# Refining a minibinder against a Brevundimonas ASCH domain

A phenylalanine near the target's N terminus marks one end of the binding site, a helical stretch rich in leucines and edged with aspartates. The target is an ASCH domain-containing protein from Brevundimonas, and the binder is a helical miniprotein of 79 residues. Nothing here is tested at the bench: all structures and effects on binding are model predictions.

Target sequence: MSFGELLADLDATVFSHLSDDTAAVWHRAAGPTYTVAAMVEGGEKQAAPGGLPSFSSGTVIRLSAAELIAKVPDLSGLTQEQIEQIAPEYAQAFPPPPQHPVAGEQIVVLGKRYIFHGEPWLDDASDSRDWLCPVTAA

Starting binder: SKYSLILIIKDYADALKNGGEKEVEIEKRRTIRDLERFLKKYPNLSKKRRELIDAFYRVLDNPYSEDNLAEFIRLLKEI

Backbone model:
Amino acid sequence: MSFGELLADLDATVFSHLSDDTAAVWHRAAGPTYTVAAMVEGGEKQAAPGGLPSFSSGTVIRLSAAELIAKVPDLSGLTQEQIEQIAPEYAQAFPPPPQHPVAGEQIVVLGKRYIFHGEPWLDDASDSRDWLCPVTAA
Amino acid sequence: SKYSLILIIKDYADALKNGGEKEVEIEKRRTIRDLERFLKKYPNLSKKRRELIDAFYRVLDNPYSEDNLAEFIRLLKEI
């Protein structure tokens, strides 16, 4: 197997672990349900970018920003009429939600239900940027 | 713990895929630091995870060895 084929196999193997162990069902409050790769991480204190005084208390879910951009339409700045035309699955969502989870929405990871709370932030440690989303168990 | 290890691996794999030799060397140093923190945080790893991490150190030492990479991938598939 060539070096390039080995790198592709490594990448696929990493992705398989993320997909097999962490596949999740994200229920939008006013929009569709998405299946996304999600990782549940234990609660270490982390400084949030932008300096919120209170921060994730325990459990964080990691989502790929690139996957969310690919799957969730960018509705920012659109009128209700434009949303109905462009993204009818969001026709009842006004004001339009961002591409990341918002507080009160739910995600099911391997049969466990979590409720998003607080504000997600982008992990500044990598170019592949992930959303770090605080949650509580439902 | 498993997910933290997979993320460390992902970051290095991305550097190998997309980076030049200088960027790979920089990421090697970061990866070693992250692995040292991981091992300190989780001192009682399973045998499979210890073997995987040993194979990962061999990849970090020579990432262009096809034998090292193949063995690492084999072990990664088993966890």
């Amino acid at each position: 197997m060539s070096f390039g084929e080995l790198l592709a196999d490594l990448d696929a193997t990493v992705f398989s672990h993320l997909s097999d162990d962490t596949a999740a069902v994200w229920h939008r409050a006013a929009g569709p349900t998405y299946t996304v790769a999600a990782m549940v991480e234990g609660g270490e204190k982390q400084a949030a970018p932008g300096g919120l005084p209170s921060f994730s208390s325990g459990t964080v879910i990691r989502l790929s920003a690139a996957e969310l951009i690919a799957k969730v339409p960018d509705l920012s700045g659109l009128t209700q009429e434009q949303i109905e035309q462009i993204a009818p699955e969001y026709a009842q969502a006004f004001p339009p939600p961002p591409q990341h989870p918002v507080a009160g929405e739910q995600i099911v990871v391997l049969g466990k239900r979590y409720i998003f709370h607080g504000e997600p932030w982008l992990d500044d440690a990598s170019d592949s940027r992930d959303w770090l989303c605080p949650v509580t168990a439902a | 713990s498993k997910y933290s290890l997979i993320l460390i691996i992902k970051d290095y794999a991305d550097a190998l895929k997309n980076g030049g030799e200088k960027e790979v060397e920089i990421e090697k140093r970061r990866t070693i630091r992250d692995l040292e923190r991981f091992l300190k945080k989780y001192p009682n790893l399973s045998k499979k995870r210890r073997e995987l991490i040993d194979a990962f150190y061999r990849v970090l030492d020579n990432p262009y060895s096809e034998d090292n990479l193949a063995e690492f991938i084999r072990l990664l598939k088993e966890i």

The binder meets the site mainly through helices 1 and 4. Residues belong to the binder unless labelled as the target's. Each design is built on, and compared with, the best design so far.

1. Y64I and L69E alter a loop tyrosine that rests on target F3 and a helix 4 leucine that touches target F3 and L6. The pair is expected to weaken binding greatly, and no reliable pose emerges. Placing a carboxylate against hydrocarbon is a plausible cost, though the loss of the tyrosine ring may also count.

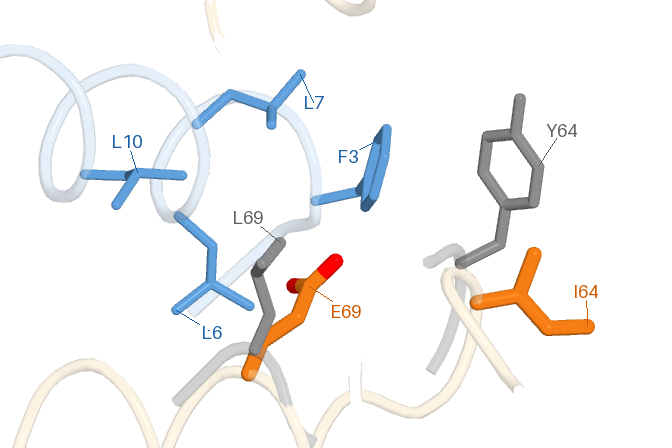
L69E and Y64I laid onto the earlier pose near target F3, L6, L7 and L10, with old side chains gray, new ones orange and target residues blue. Throughout, dashed lines are the polar contacts of just the one model drawn; the text goes by what most predictions agree on, which may be fewer bonds.

2. Here Y64T and F72L are examined, replacing rings that contact target F3 and, from helix 4, target L10. Predicted binding is diminished. The binder sits differently, with T64 only grazing target F3 and L72 making no lasting contact. The smaller side chains probably cannot reach as far.

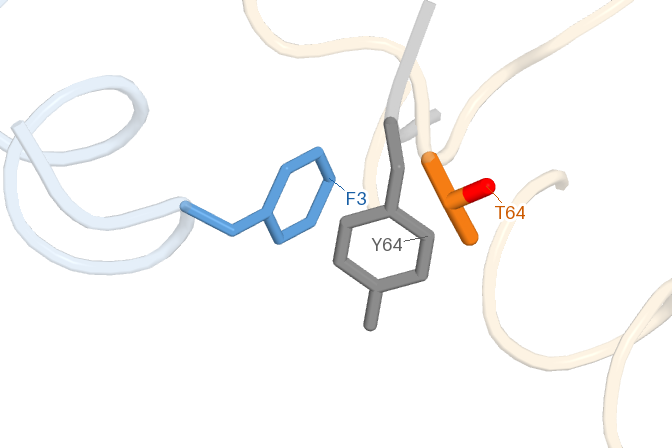
Y64T beside target F3.

3. Y3V changes a helix 1 contact with target M39, P63F a loop residue that brushes target F3, and I73H a helix 4 contact with target L6, D9 and L10. In the model, this variant seems to bind far less strongly than the best design so far. Its placement is uncertain, but a polar histidine may be a poor neighbor for two leucines.

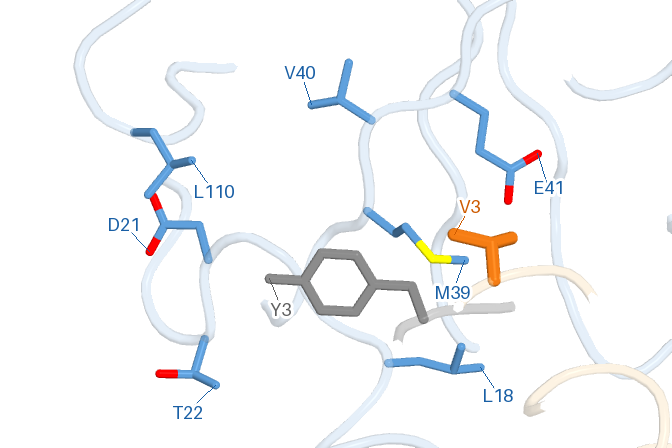
Y3V with target L18, M39, V40 and E41.

4. L69F enlarges the side chain facing target F3 and L6, while K77L replaces a helix 4 lysine that pairs with target D9 and touches target T13. From what the model says, these likely diminish binding sharply. No dependable pose is found. Leucine cannot form the salt bridge, and the ring may crowd its neighbors.

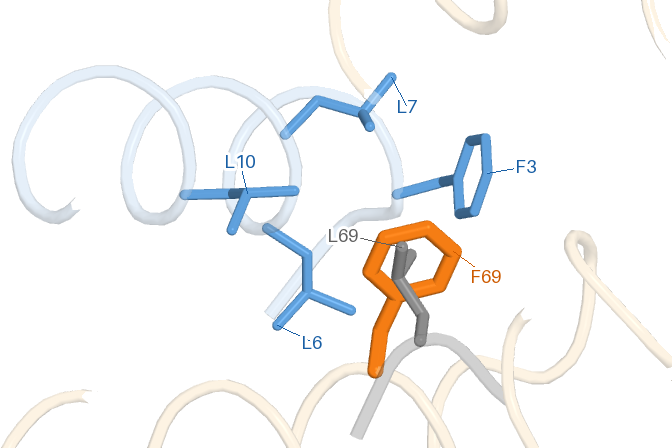
L69F among target F3, L6, L7 and L10.

5. Y3E, I9L and L76A affect the contact with target M39, a light helix 1 contact with target L10 and V14, and a helix 4 leucine lying against target T13 and H17. Prediction places this design far below the best design so far, without a trustworthy pose. Shrinking L76 could leave a gap, although none of the substitutions is isolated.

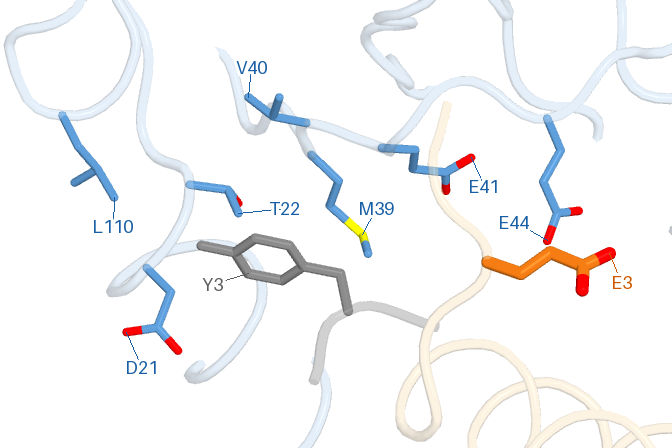
Y3E laid onto the earlier pose near target M39, V40, E41 and E44.

6. K10M and K17R replace helix 1 lysines, the first lying along target V14 and L18, the second paired with target D11. They are expected to weaken binding considerably, and the model cannot settle on a pose. Since arginine preserves the charge at 17, losing the charge at 10 is the likelier cause.

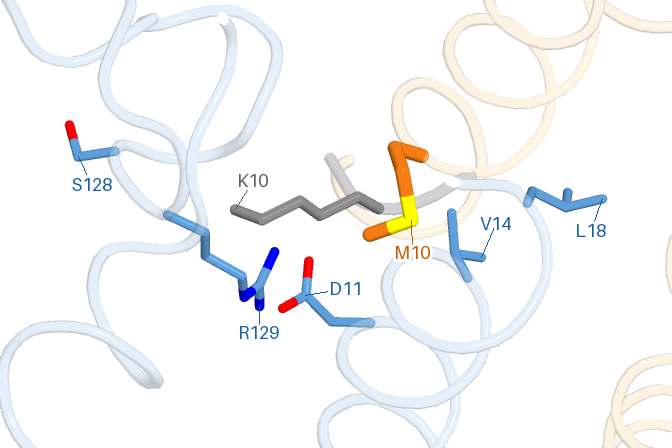
K10M near target D11, V14, L18 and R129.

7. Here K2A, I6Y and K17R are examined, all in helix 1. K2 touches target H17, I6 touches target H17 and L18, and K17 pairs with target D11. Predicted binding is greatly enhanced, and all three substitutions are carried forward. The pose shifts, and Y6 spreads across target V14, F15, L18, M39 and R62 while hydrogen bonding to target D130. R17 keeps the salt bridge, A2 loses contact, and L69 gains target L7. The broad reach of the tyrosine may explain much of the gain.

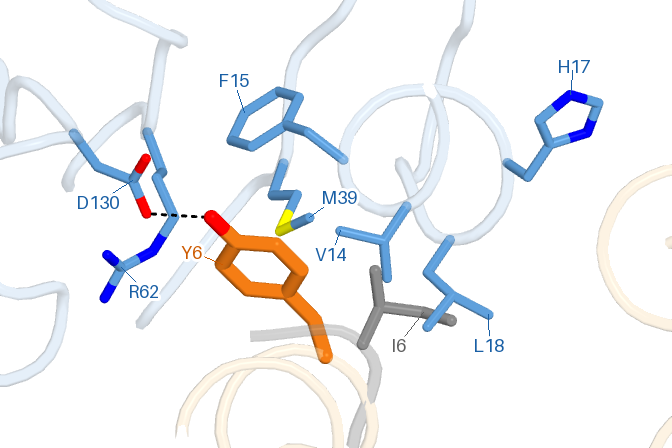
I6Y among target V14, F15, L18, M39, R62 and D130.

8. L5F and D14Y change a helix 1 leucine on target L18 and an aspartate that pairs with target R129 while lying near target D11 and D127. The modelled variant seems to bind much less strongly than the best design so far. F5 hardly reaches target L18, and Y14 rests on target D127. Losing the salt bridge may outweigh any relief from nearby negative charges.

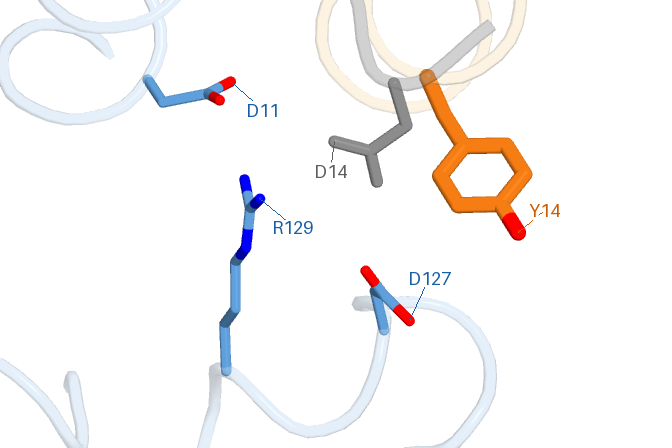
D14Y with target D11, D127 and R129.

9. E66Y, L69V and K77Y all lie in helix 4. E66 touches target S2, F3 and L6 and hydrogen bonds to the target F3 backbone; L69 covers target F3, L6 and L7; K77 pairs with target D9. The model suggests that binding likely falls steeply. In a shifted pose, Y66 has no stable contact, V69 keeps only target F3, and Y77 touches target H17 without the salt bridge. Helix 4 apparently loses its hold at several points.

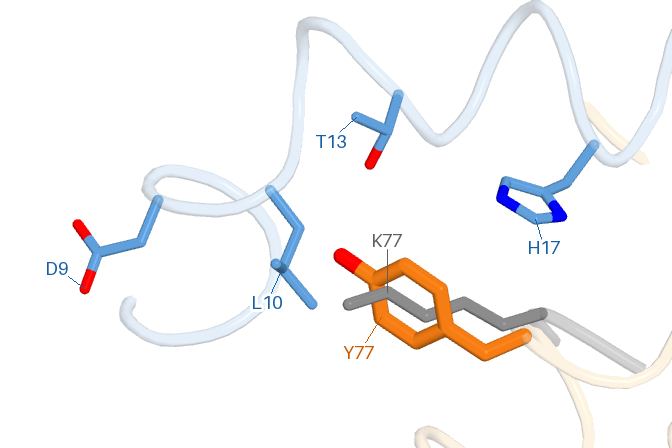
K77Y near target D9, L10, T13 and H17.

10. Y3N replaces a tyrosine that now lacks a steady contact, and K10R a lysine close to the like-charged target R129. Prediction places this design above the best design so far, so both are kept. N3 touches target M39. R10 lies against target S126 and R129 and forms a salt bridge with target D130. Arginine's longer reach may secure a pairing that offsets repulsion from target R62 and R129.

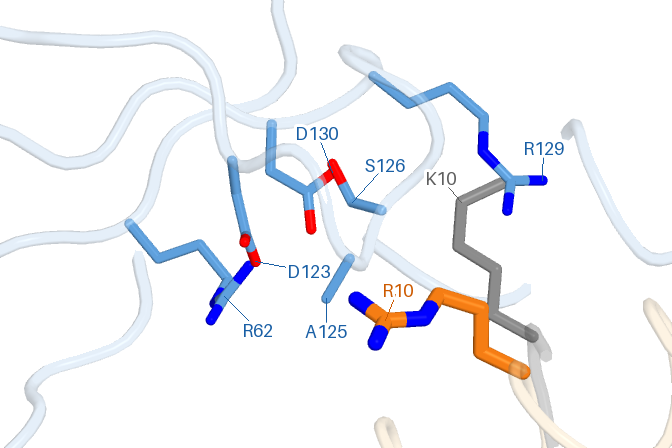
K10R with target R62, S126, R129 and D130.

11. Y6I and R10L replace the tyrosine spanning target V14, F15, L18, M39 and R62, and the arginine paired with target D130. They are expected to weaken binding severely, and no credible pose results. Neither new side chain can hydrogen bond to that aspartate. Isoleucine is accommodated at 6 in the starting binder, so suspicion again falls on an uncharged position 10.

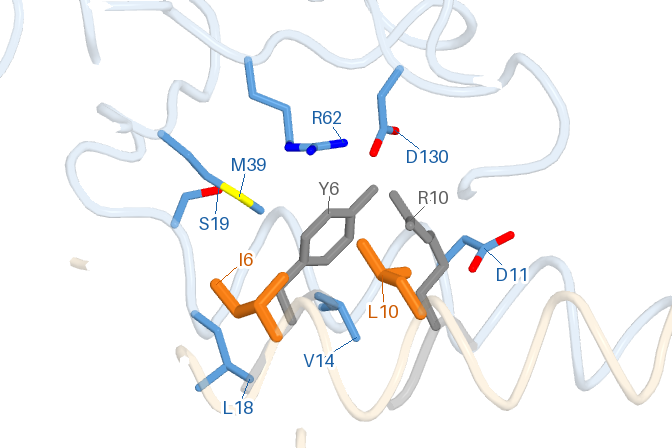
Y6I and R10L near target D11, V14, L18, R62 and D130.

12. Here Y6M and E66K are examined, replacing that same tyrosine and the glutamate bonded to the target F3 backbone. Predicted binding is enhanced, and both are retained. M6 settles on target H17 and L18, while K66 touches target F3 and L6 without the hydrogen bond. R10 gains target V14, and R17 now pairs with target D127. The contacts at 6 and 66 do not explain the gain; flexible methionine may let helix 1 seat its charges better.

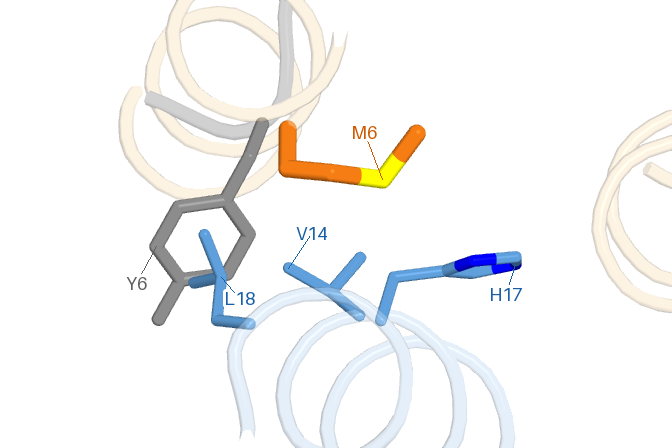
Y6M with target V14, H17 and L18, the old binder laid onto the new pose.

13. M6A trims the side chain on target H17 and L18, and A13V enlarges a helix 1 residue that skims target L10. This variant seems, by computation, to bind far less strongly than the best design so far. A6 keeps only target L18, V13 reaches target L7 and L10, and the salt bridge between R17 and target D127 disappears. Removing bulk at one point and adding it at another may tilt the helix.

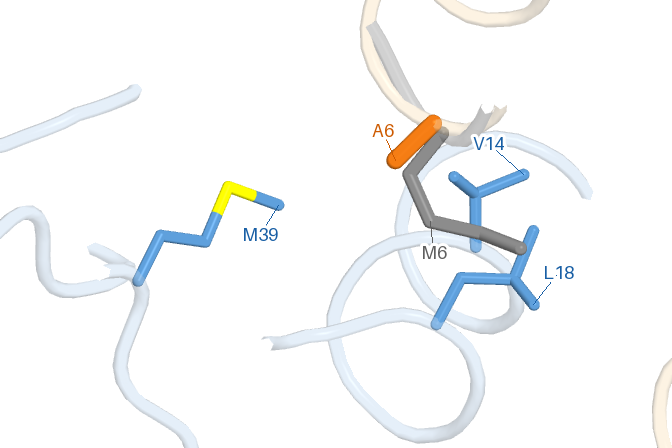
M6A with target V14, L18 and M39, the old binder laid onto the new pose.

14. R17V, Y64H and F72W replace the arginine bonded to the side chain and backbone of target D127, and the rings on target F3 and L10. From what the model says, they likely diminish binding greatly. V17 touches target L7 instead, H64 scarcely meets target F3, and W72 stays on target L10. The lost polar bonds and thinner cover over target F3 are both plausible causes.

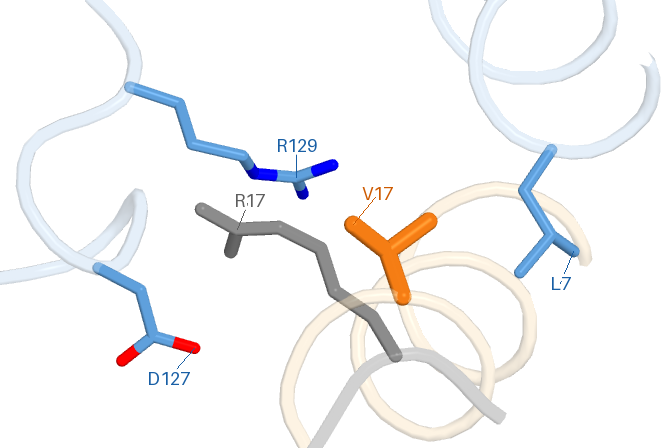
R17V near target L7, D127 and R129.

15. L7I changes a helix 1 residue that grazes target L18, and L69D the leucine on target F3, L6 and L7. Prediction places the pair far below the best design so far. The pose moves, I7 brushes target E41 and R62, and D69 retains only target F3. A short, charged side chain probably suits this oily patch poorly.

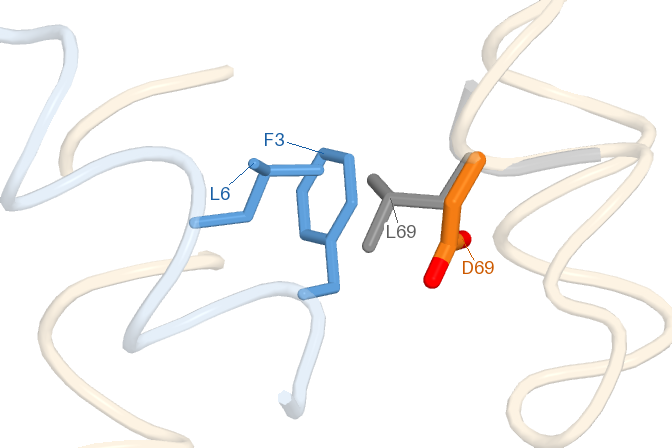
L69D with target F3 and L6, the old binder laid onto the new pose.

16. M6T and L69F alter the contacts with target H17 and L18 and with target F3, L6 and L7. They are expected to weaken binding substantially. T6 touches target V14 and M39 and hydrogen bonds to the target L18 backbone, while F69 trades target L6 for L10. R17 loses its salt bridge with target D127, suggesting that the new side chains displace the binder from its favored position.

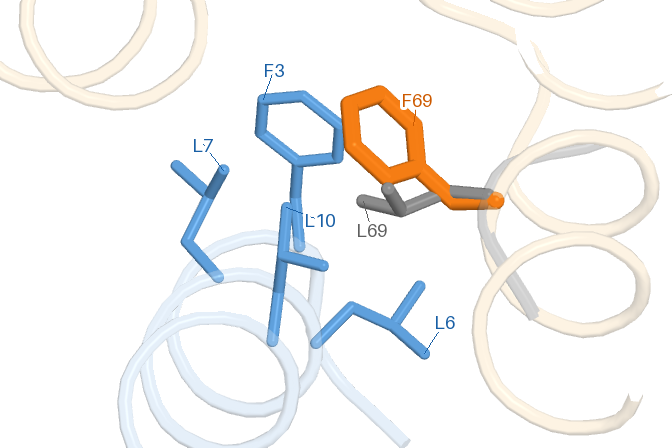
L69F with target F3, L6, L7 and L10, the old binder laid onto the new pose.

Design 12 is the best overall, carrying K2A, Y3N, I6M, K10R, K17R and E66K. It has a confidently modelled interface and is predicted to bind far better than the starting binder.

Final binder: SANSLMLIIRDYADALRNGGEKEVEIEKRRTIRDLERFLKKYPNLSKKRRELIDAFYRVLDNPYSKDNLAEFIRLLKEI

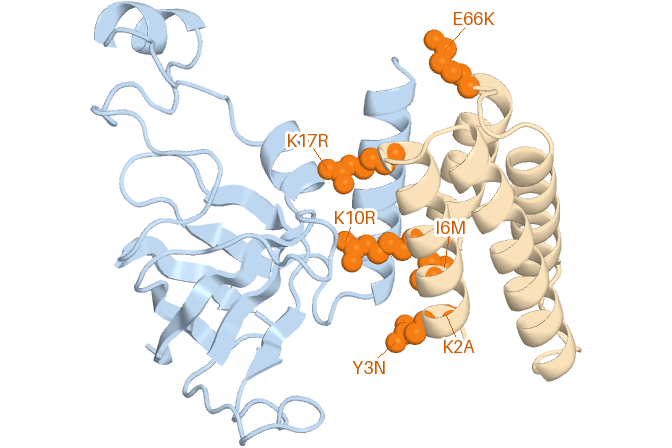
The final complex, with the target pale blue, the binder pale orange and side chains that differ from the start as orange spheres.

Because substitutions always come in groups, single-position preferences remain inferences. The predictions favor a hydrophobic face fitted to target F3, L6, L7 and L10, supplied by Y64, L69, F72 and I73, with L76 against target T13 and H17. Position 6 appears to need a sizeable side chain near target L18, such as methionine or tyrosine. Around that face, the predictions favor complementary charges: R10 with target D11 and D130, D14 with target R129, R17 with target D127, and K77 with target D9. They disfavor designs that neutralize these charges, shrink position 6, give up the ring at 64, or replace L69 with an acidic, smaller or aromatic residue.